# Engineering a minibinder against HslV

The target is the ATP-dependent protease subunit HslV from Leptospira biflexa serovar Patoc.

Target sequence: METIHATTILSVRKNGKIAVGGDGQVSMGNTVMKHTAKKVRRLYNGKVIAGFAGSAADAFTLFELFEKKLIEHGGSVSRAAVELAREWRMDRMLRRLEALLIVCDANESFLISGTGDVISPDDGVLAIGSGGNFALSAARALVENTDLDPKEIITKAMNITADICIYTNHNLVIEEL

Starting binder sequence: EIDLRMEVDFAGLSPEARHRVEEAVDFFGIESEERDGRLYLRYEGPPYEDPFEVIERILAEAAAQ

In silico complex, binder last:
Amino acid sequence: METIHATTILSVRKNGKIAVGGDGQVSMGNTVMKHTAKKVRRLYNGKVIAGFAGSAADAFTLFELFEKKLIEHGGSVSRAAVELAREWRMDRMLRRLEALLIVCDANESFLISGTGDVISPDDGVLAIGSGGNFALSAARALVENTDLDPKEIITKAMNITADICIYTNHNLVIEEL
Amino acid sequence: EIDLRMEVDFAGLSPEARHRVEEAVDFFGIESEERDGRLYLRYEGPPYEDPFEVIERILAEAAAQ
Repeated sequence: METIHATTILSVRKNGKIAVGGDGQVSMGNTVMKHTAKKVRRLYNGKVIAGFAGSAADAFTLFELFEKKLIEHGGSVSRAAVELAREWRMDRMLRRLEALLIVCDANESFLISGTGDVISPDDGVLAIGSGGNFALSAARALVENTDLDPKEIITKAMNITADICIYTNHNLVIEEL
Repeated sequence: EIDLRMEVDFAGLSPEARHRVEEAVDFFGIESEERDGRLYLRYEGPPYEDPFEVIERILAEAAAQ
């Protein structure tokens, strides 16, 4: 089957502020299928921002499980992320799900994968999706060399990414805490 | 673009199943209207996803309980 390239997601944490942004493009092979996808969501009564790359149906399943883990662990994003990654890797049915997740609250950010990875950023920047590496590079330069806040950094880095990455458009959704 | 419609016996679902359906409706941007205990869903979007497959899975799991 042709590869689906869903949205680029970028999270930036700087000076105690956190934002997560995503573009709206979904592509299948060489064809743009959607320009207005919204892949950045609020969870846990608005206290958690989450973004995904990959299958939306799979991401929905994983977000249901993640929110259950949050409730079980009193809102601890780190505990919920570790438990989700473990269950995702170990369960035969869950292992089939194809997505990458970024989850953030006011204090912490994590990238979660189906291979058991739970990655905390050294520099406050995480990125996933087809344009992820372009977005990551631009955001790191802006974090290190400017006084811009996270939303401003995401806007600039994602627009640079959209100019380079054929799977990323300029139609951004940005959430902040 | 595809234009899909579904009816759900919403009053007949447990509170947990209703919540899961509502979360999916919001997640996928499905248009919804509740009338007389039934939920009428409409999705207009690209054919690469069928969010009603997720709704059907939720309903099937609820029926197996």

Nothing here is measured in a laboratory: every structure and every outcome is a computational prediction.

## 1. Position 27

The first mutation is F to E at position 27, in the binder's first helix. F27 lies against target R41, F52, A56, A59, F60 and F63, and its backbone hydrogen-bonds to R41.

The mutation is predicted to impair binding and is dropped. The mutant cannot be placed reliably on the target, probably because a carboxylate suits this largely nonpolar pocket poorly.

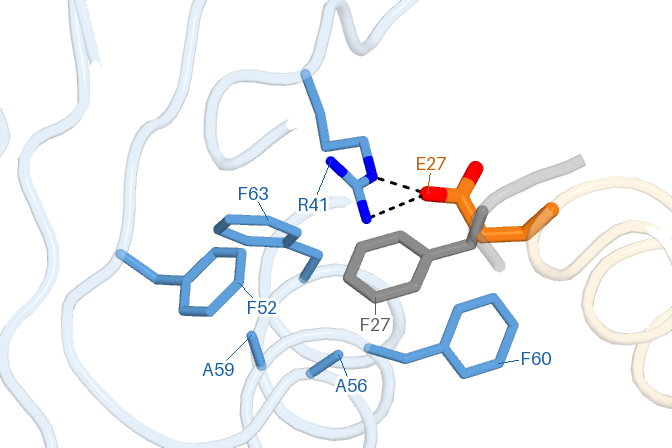
F to E at position 27, with the old side chain gray, the new one orange, and target residues including F52, F60 and F63 blue. Here and below, any dashes link polar atoms that lie close in one sampled model; the description keeps to bonds found in a majority of the models.

## 2. Position 23

This mutant changes E to N at position 23 in the first helix. The glutamate touches target F60 and lies near the like charge of target E67.

The modelled interface improves, and N23 is kept. It still touches F60, while binder D26 gains a salt bridge with target R41. Relief of charge repulsion probably helps, though asparagine's particular shape may also matter.

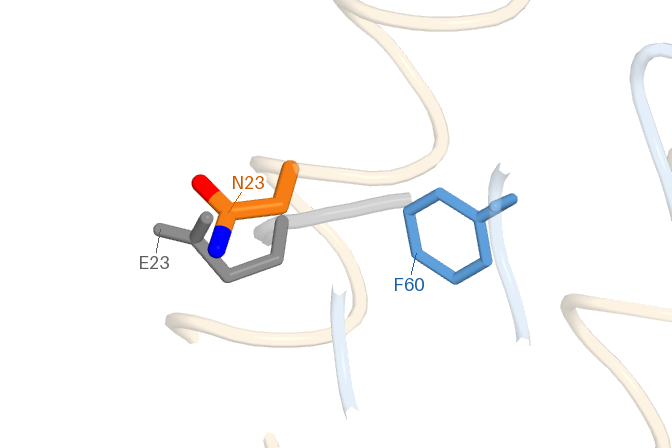
E to N at position 23, beside target F60.

## 3. Positions 26 and 49

D to Q at position 26 accompanies E to L at position 49. In the first helix, D26 makes a salt bridge and a backbone hydrogen bond with target R41, while loop residue E49 hydrogen-bonds to the backbone of target A56.

Predicted binding is greatly reduced, and both are discarded. No dependable arrangement of the complex emerges. Lost polar contacts are a plausible cause, but either mutation could be responsible.

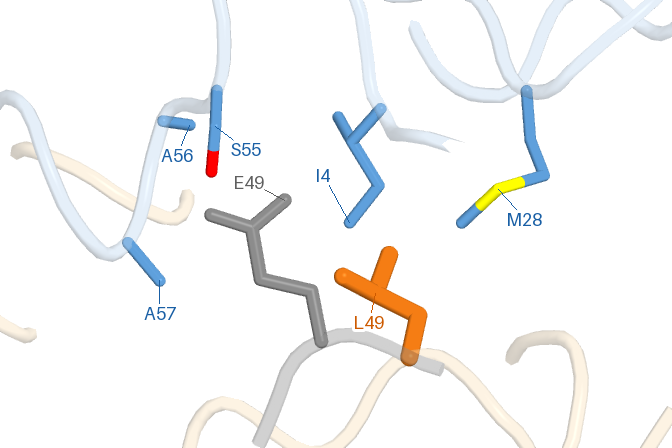
E to L at position 49, near target S55, A56 and A57.

## 4. Position 53

The mutation is E to P at position 53, a second-helix site with no lasting target contact.

Predicted binding is essentially unchanged, so E53 stays. Proline also makes no lasting contact, and binder D26 loses its salt bridge with target R41 without evident cost.

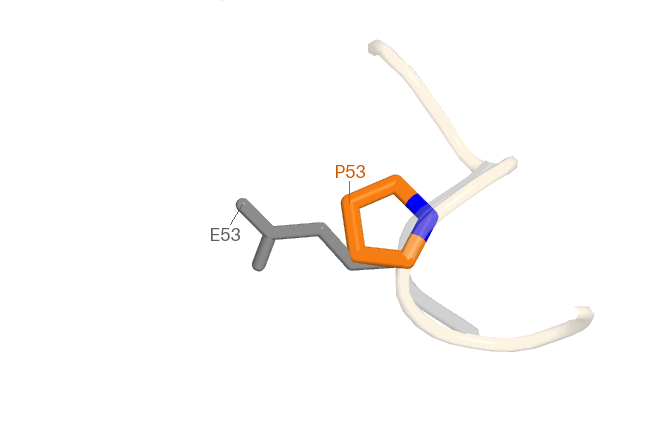
E to P at position 53, with no target residue nearby.

## 5. Positions 43, 48 and 54

This mutant combines Y to W at position 43, Y to E at position 48 and V to I at position 54. Y43, in the third strand, has no regular partner. Loop residue Y48 touches target I4, M28 and M33, and second-helix V54 touches target A57 and F60.

The combination is computed to be favorable and becomes the best design so far. W43 remains unengaged, E48 keeps I4 and M28, and I54 keeps F60. These contacts do not explain the gain.

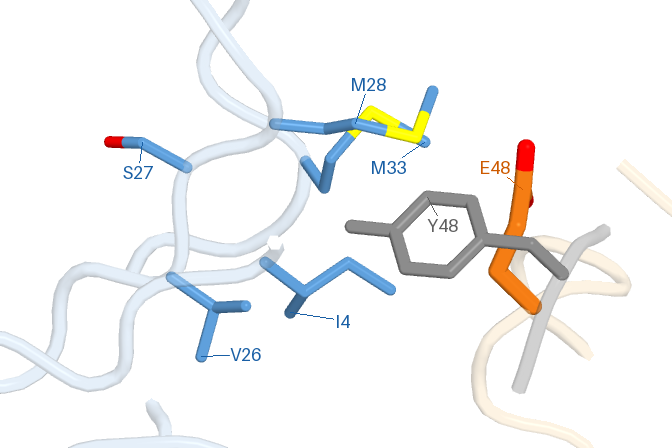
Y to E at position 48, near target I4, M28 and M33.

## 6. Positions 6, 32 and 53

Two strand mutations, M to R at position 6 and S to A at position 32, join E to P at position 53. None of the old residues consistently meets the target.

Predicted binding is improved, and all three are carried forward. The new residues do not engage the target either, so the effect may act through the binder's own fold.

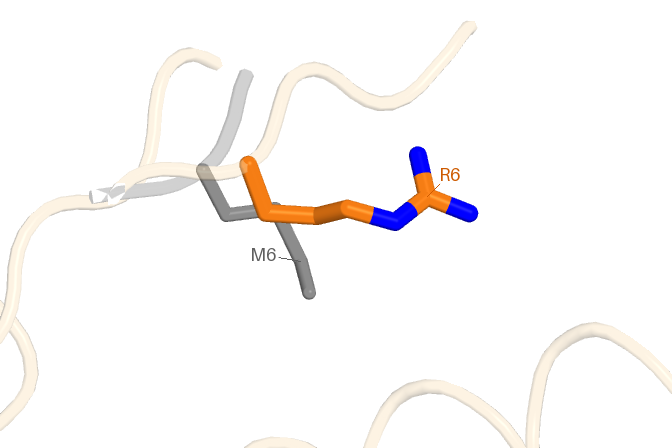
M to R at position 6, with no target residue nearby.

## 7. Positions 27 and 58

F to L at position 27 is paired with I to L at position 58. F27 occupies its nonpolar pocket, and I58, in the second helix, touches target F60.

The modelled interface deteriorates, and neither is kept. L58 still meets F60, but L27 loses target F52, A56 and F63. Binder N23 and R57 also release target F60 and T61, respectively. Leucine probably underfills the pocket, although its effect is not isolated.

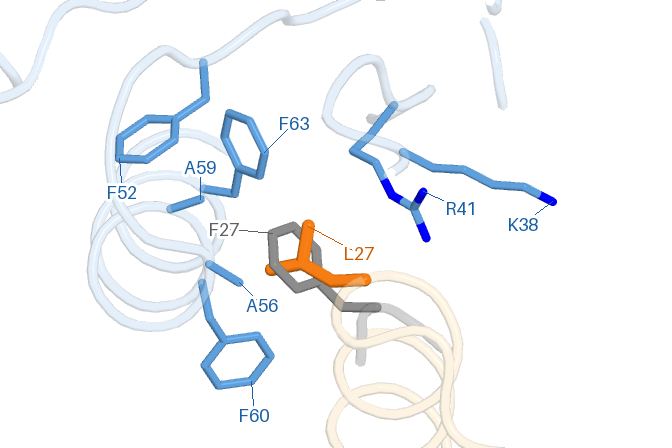
F to L at position 27, among target R41, F52, F60 and F63.

## 8. Positions 48 and 57

Here E to F at position 48 comes with R to Q at position 57. E48 touches target M28, while second-helix R57 hydrogen-bonds to target T61 and forms a salt bridge with target E64.

Predicted binding is about the same, so the best design so far stands. F48 spreads over target I4, V26, M28 and M33, whereas Q57 disengages and binder D26 loses its salt bridge. Gains and losses may cancel, or these contacts may matter little.

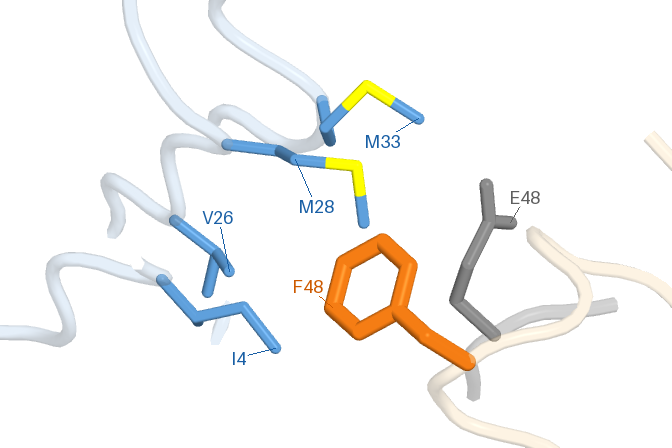
E to F at position 48, near target I4, V26, M28 and M33.

## 9. Positions 20, 23 and 27

The first helix receives R to N at position 20, N to I at position 23 and F to V at position 27. R20 forms a salt bridge with target E64, N23 touches target F60, and F27 fills its pocket.

The set is computed to be strongly unfavorable and is rejected. The binder's placement becomes uncertain, plausibly because a charge pair and an aromatic anchor disappear together.

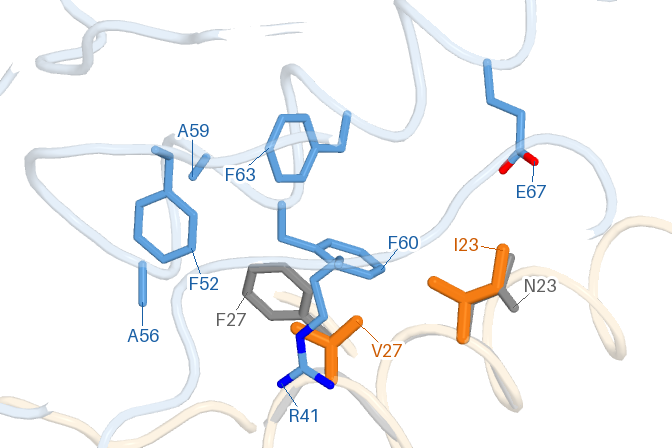
F to V at position 27 and N to I at position 23, overlaid on the earlier design's pose near target F60, F63 and E67.

## 10. Position 1

This mutant changes E to S at position 1, where the binder's terminus has no persistent target contact.

The mutation is predicted to improve binding and is retained. S1 finds no partner, and binder N23 loses its contact with target F60, so the contacts leave the gain unexplained.

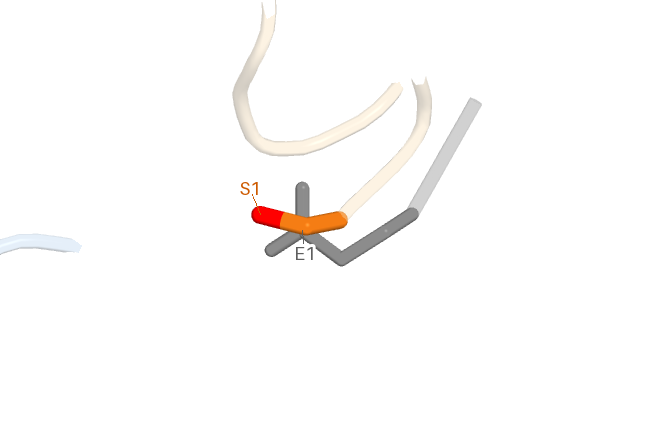
E to S at position 1, with no target residue nearby.

## 11. Positions 24, 48 and 57

The mutations are A to S at position 24, E to I at position 48 and R to G at position 57. First-helix A24 touches target F60, E48 touches target M28, and R57 engages target T61 and E64.

The modelled interface deteriorates sharply, and the set is dropped. S24 still meets F60, I48 adds target I4, and G57 has no partner. Glycine may destabilize the helix, and serine's hydroxyl may suit F60 poorly, but these effects cannot be separated.

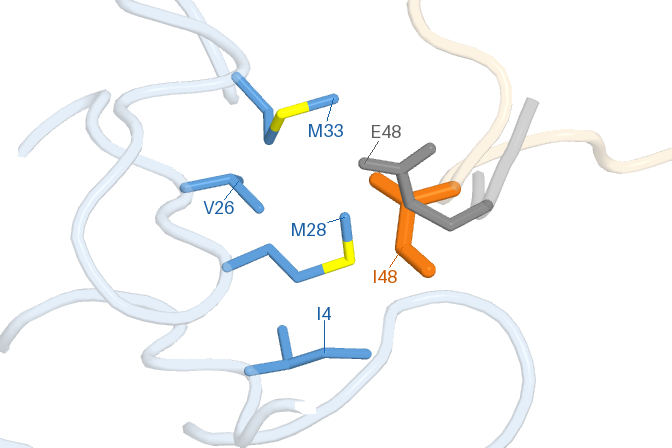
E to I at position 48, near target I4 and M28.

## 12. Positions 54 and 58

I to H at position 54 accompanies I to Y at position 58. Both isoleucines rest against target F60, and I54 also meets target A57.

The pair is predicted to impair binding severely and is discarded. Both new residues touch F60, but H54 loses A57. Y58 gains a hydrogen bond to target E64 and binder E49 gains others to target S55 and A56, while binder R57 loses its bond to target T61. Added hydrogen bonds apparently cannot replace compact aliphatic packing here.

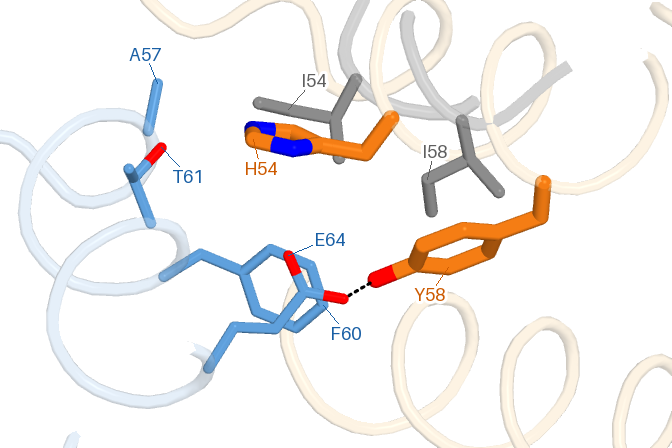
I to H at position 54 and I to Y at position 58, near target A57, F60, T61 and E64.

## 13. Position 20

The mutation R to D at position 20 reverses the charge of the residue paired with target E64.

Predicted binding is greatly reduced, so R20 stays. The mutant has no reliably modelled position on the target. Most likely, attraction to E64 has become repulsion.

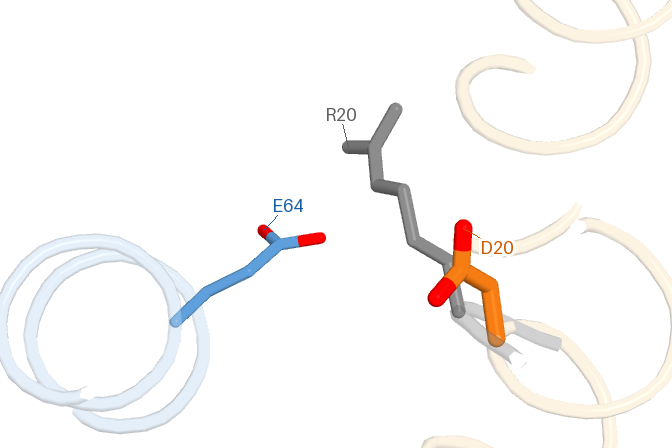
R to D at position 20, beside target E64.

## 14. Positions 56 and 57

The second helix receives E to D at position 56 and R to H at position 57. E56 has no regular partner, while R57 engages target T61 and E64.

The pair is computed to be favorable and is kept. Neither new residue holds the target, but the binder shifts. Its D26 gains a salt bridge with target K38, and both D26 and F27 form backbone hydrogen bonds to that lysine. These may outweigh the losses, which include F27's contact with target A59.

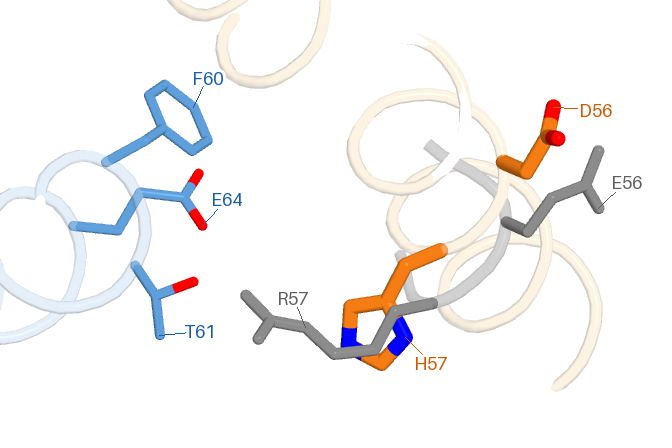
R to H at position 57 and E to D at position 56, with target F60, T61 and E64.

## 15. Position 26

This mutant changes D to N at position 26. The aspartate forms salt bridges with target K38 and R41, plus a backbone hydrogen bond to K38.

Predicted binding is reduced, and D26 remains. N26 makes no lasting contact, and binder W43 and E44 lose their packing against target H35. Because asparagine is similar in size, the negative charge is probably what matters.

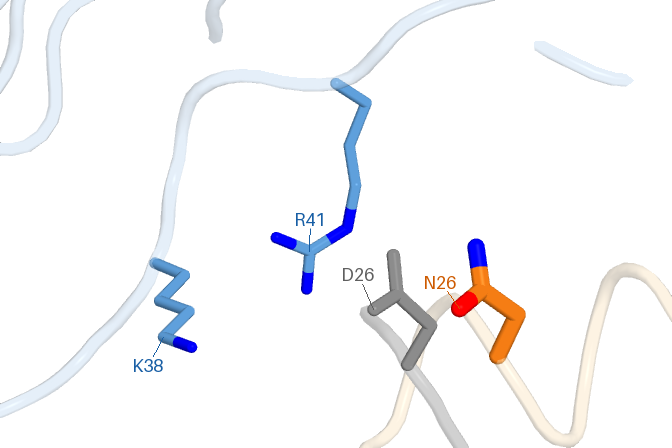
D to N at position 26, beside target K38 and R41.

## 16. Positions 27 and 43

F to L at position 27 is combined with W to D at position 43. F27 sits in its pocket, while W43 now lies against target H35 and hydrogen-bonds to its backbone.

The mutant is computed to be highly unfavorable and is set aside. The binder moves: L27 misses target F52 and A56, D43 pairs with target K34, and binder D26 and F28 release target K38 and F60, respectively. New polar contacts seem unable to offset the lost aromatic packing.

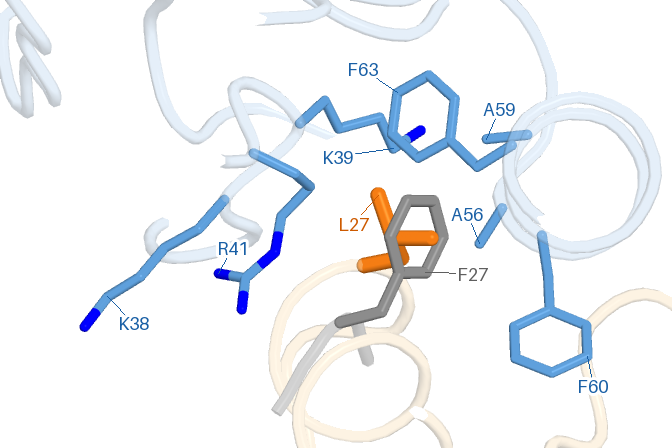
F to L at position 27, near target K38, R41, F60 and F63.

## 17. Position 23

The mutation is N to T at position 23, where asparagine only grazes target R41 and F60.

The modelled interface deteriorates greatly, so N23 stays. T23 settles against F60 and the binder shifts, restoring its F27 backbone bond to target R41 but breaking the bonds from D26 and F27 to target K38. The beta-branched side chain may push the helix into a poorer position.

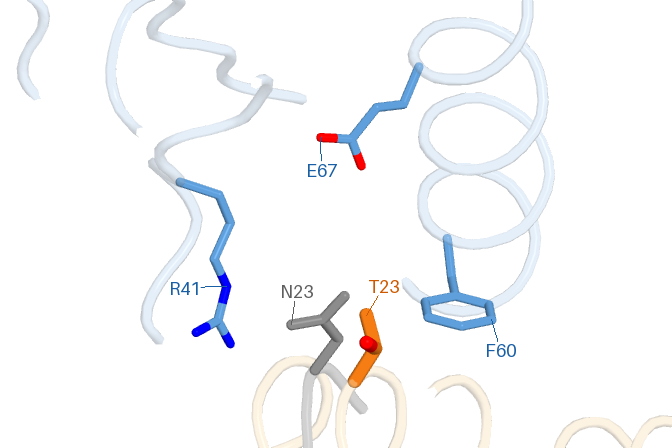
N to T at position 23, near target R41, F60 and E67.

## What the target wants from a binder

The best design overall is mutant 14, which also carries the mutations of mutants 2, 5, 6 and 10. Its interface is confidently modelled, and its predicted binding is far better than the starting design's.

Final sequence: SIDLRREVDFAGLSPEARHRVENAVDFFGIEAEERDGRLYLRWEGPPEEDPFPIIDHILAEAAAQ

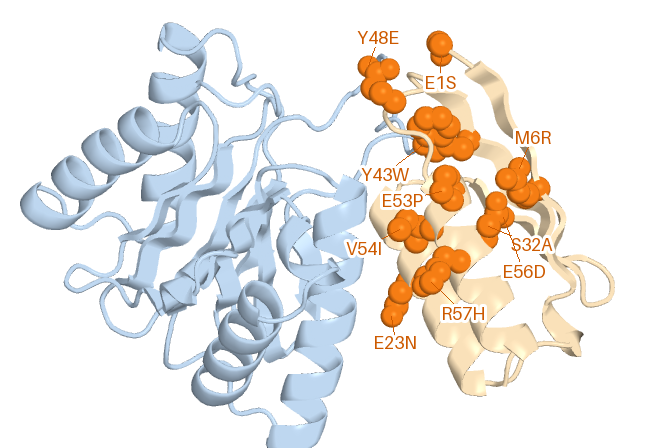
The final complex, with the target pale blue, the binder pale orange and side chains that differ from the start as orange spheres.

The predictions favor a nonpolar core around target F60: phenylalanine at binder position 27 reaching target F52 and F63, supported by aromatic F28, small A24, and aliphatic I54 and I58. Complementary charges flank this core, with binder R20 facing target E64 and binder D26 facing target K38 and R41. Binder G29, E31, W43 and E44 add hydrogen bonds to target H35, though none is tested alone. Asparagine is the best residue tried at position 23, and position 57 needs no salt bridge.

The predictions disfavor a smaller or charged residue at binder position 27, an acid at 20, a neutral amide at 26 and threonine at 23. On the evidence of combined mutations only, they also argue against polar rings at 54 and 58, and against serine at 24 together with glycine at 57.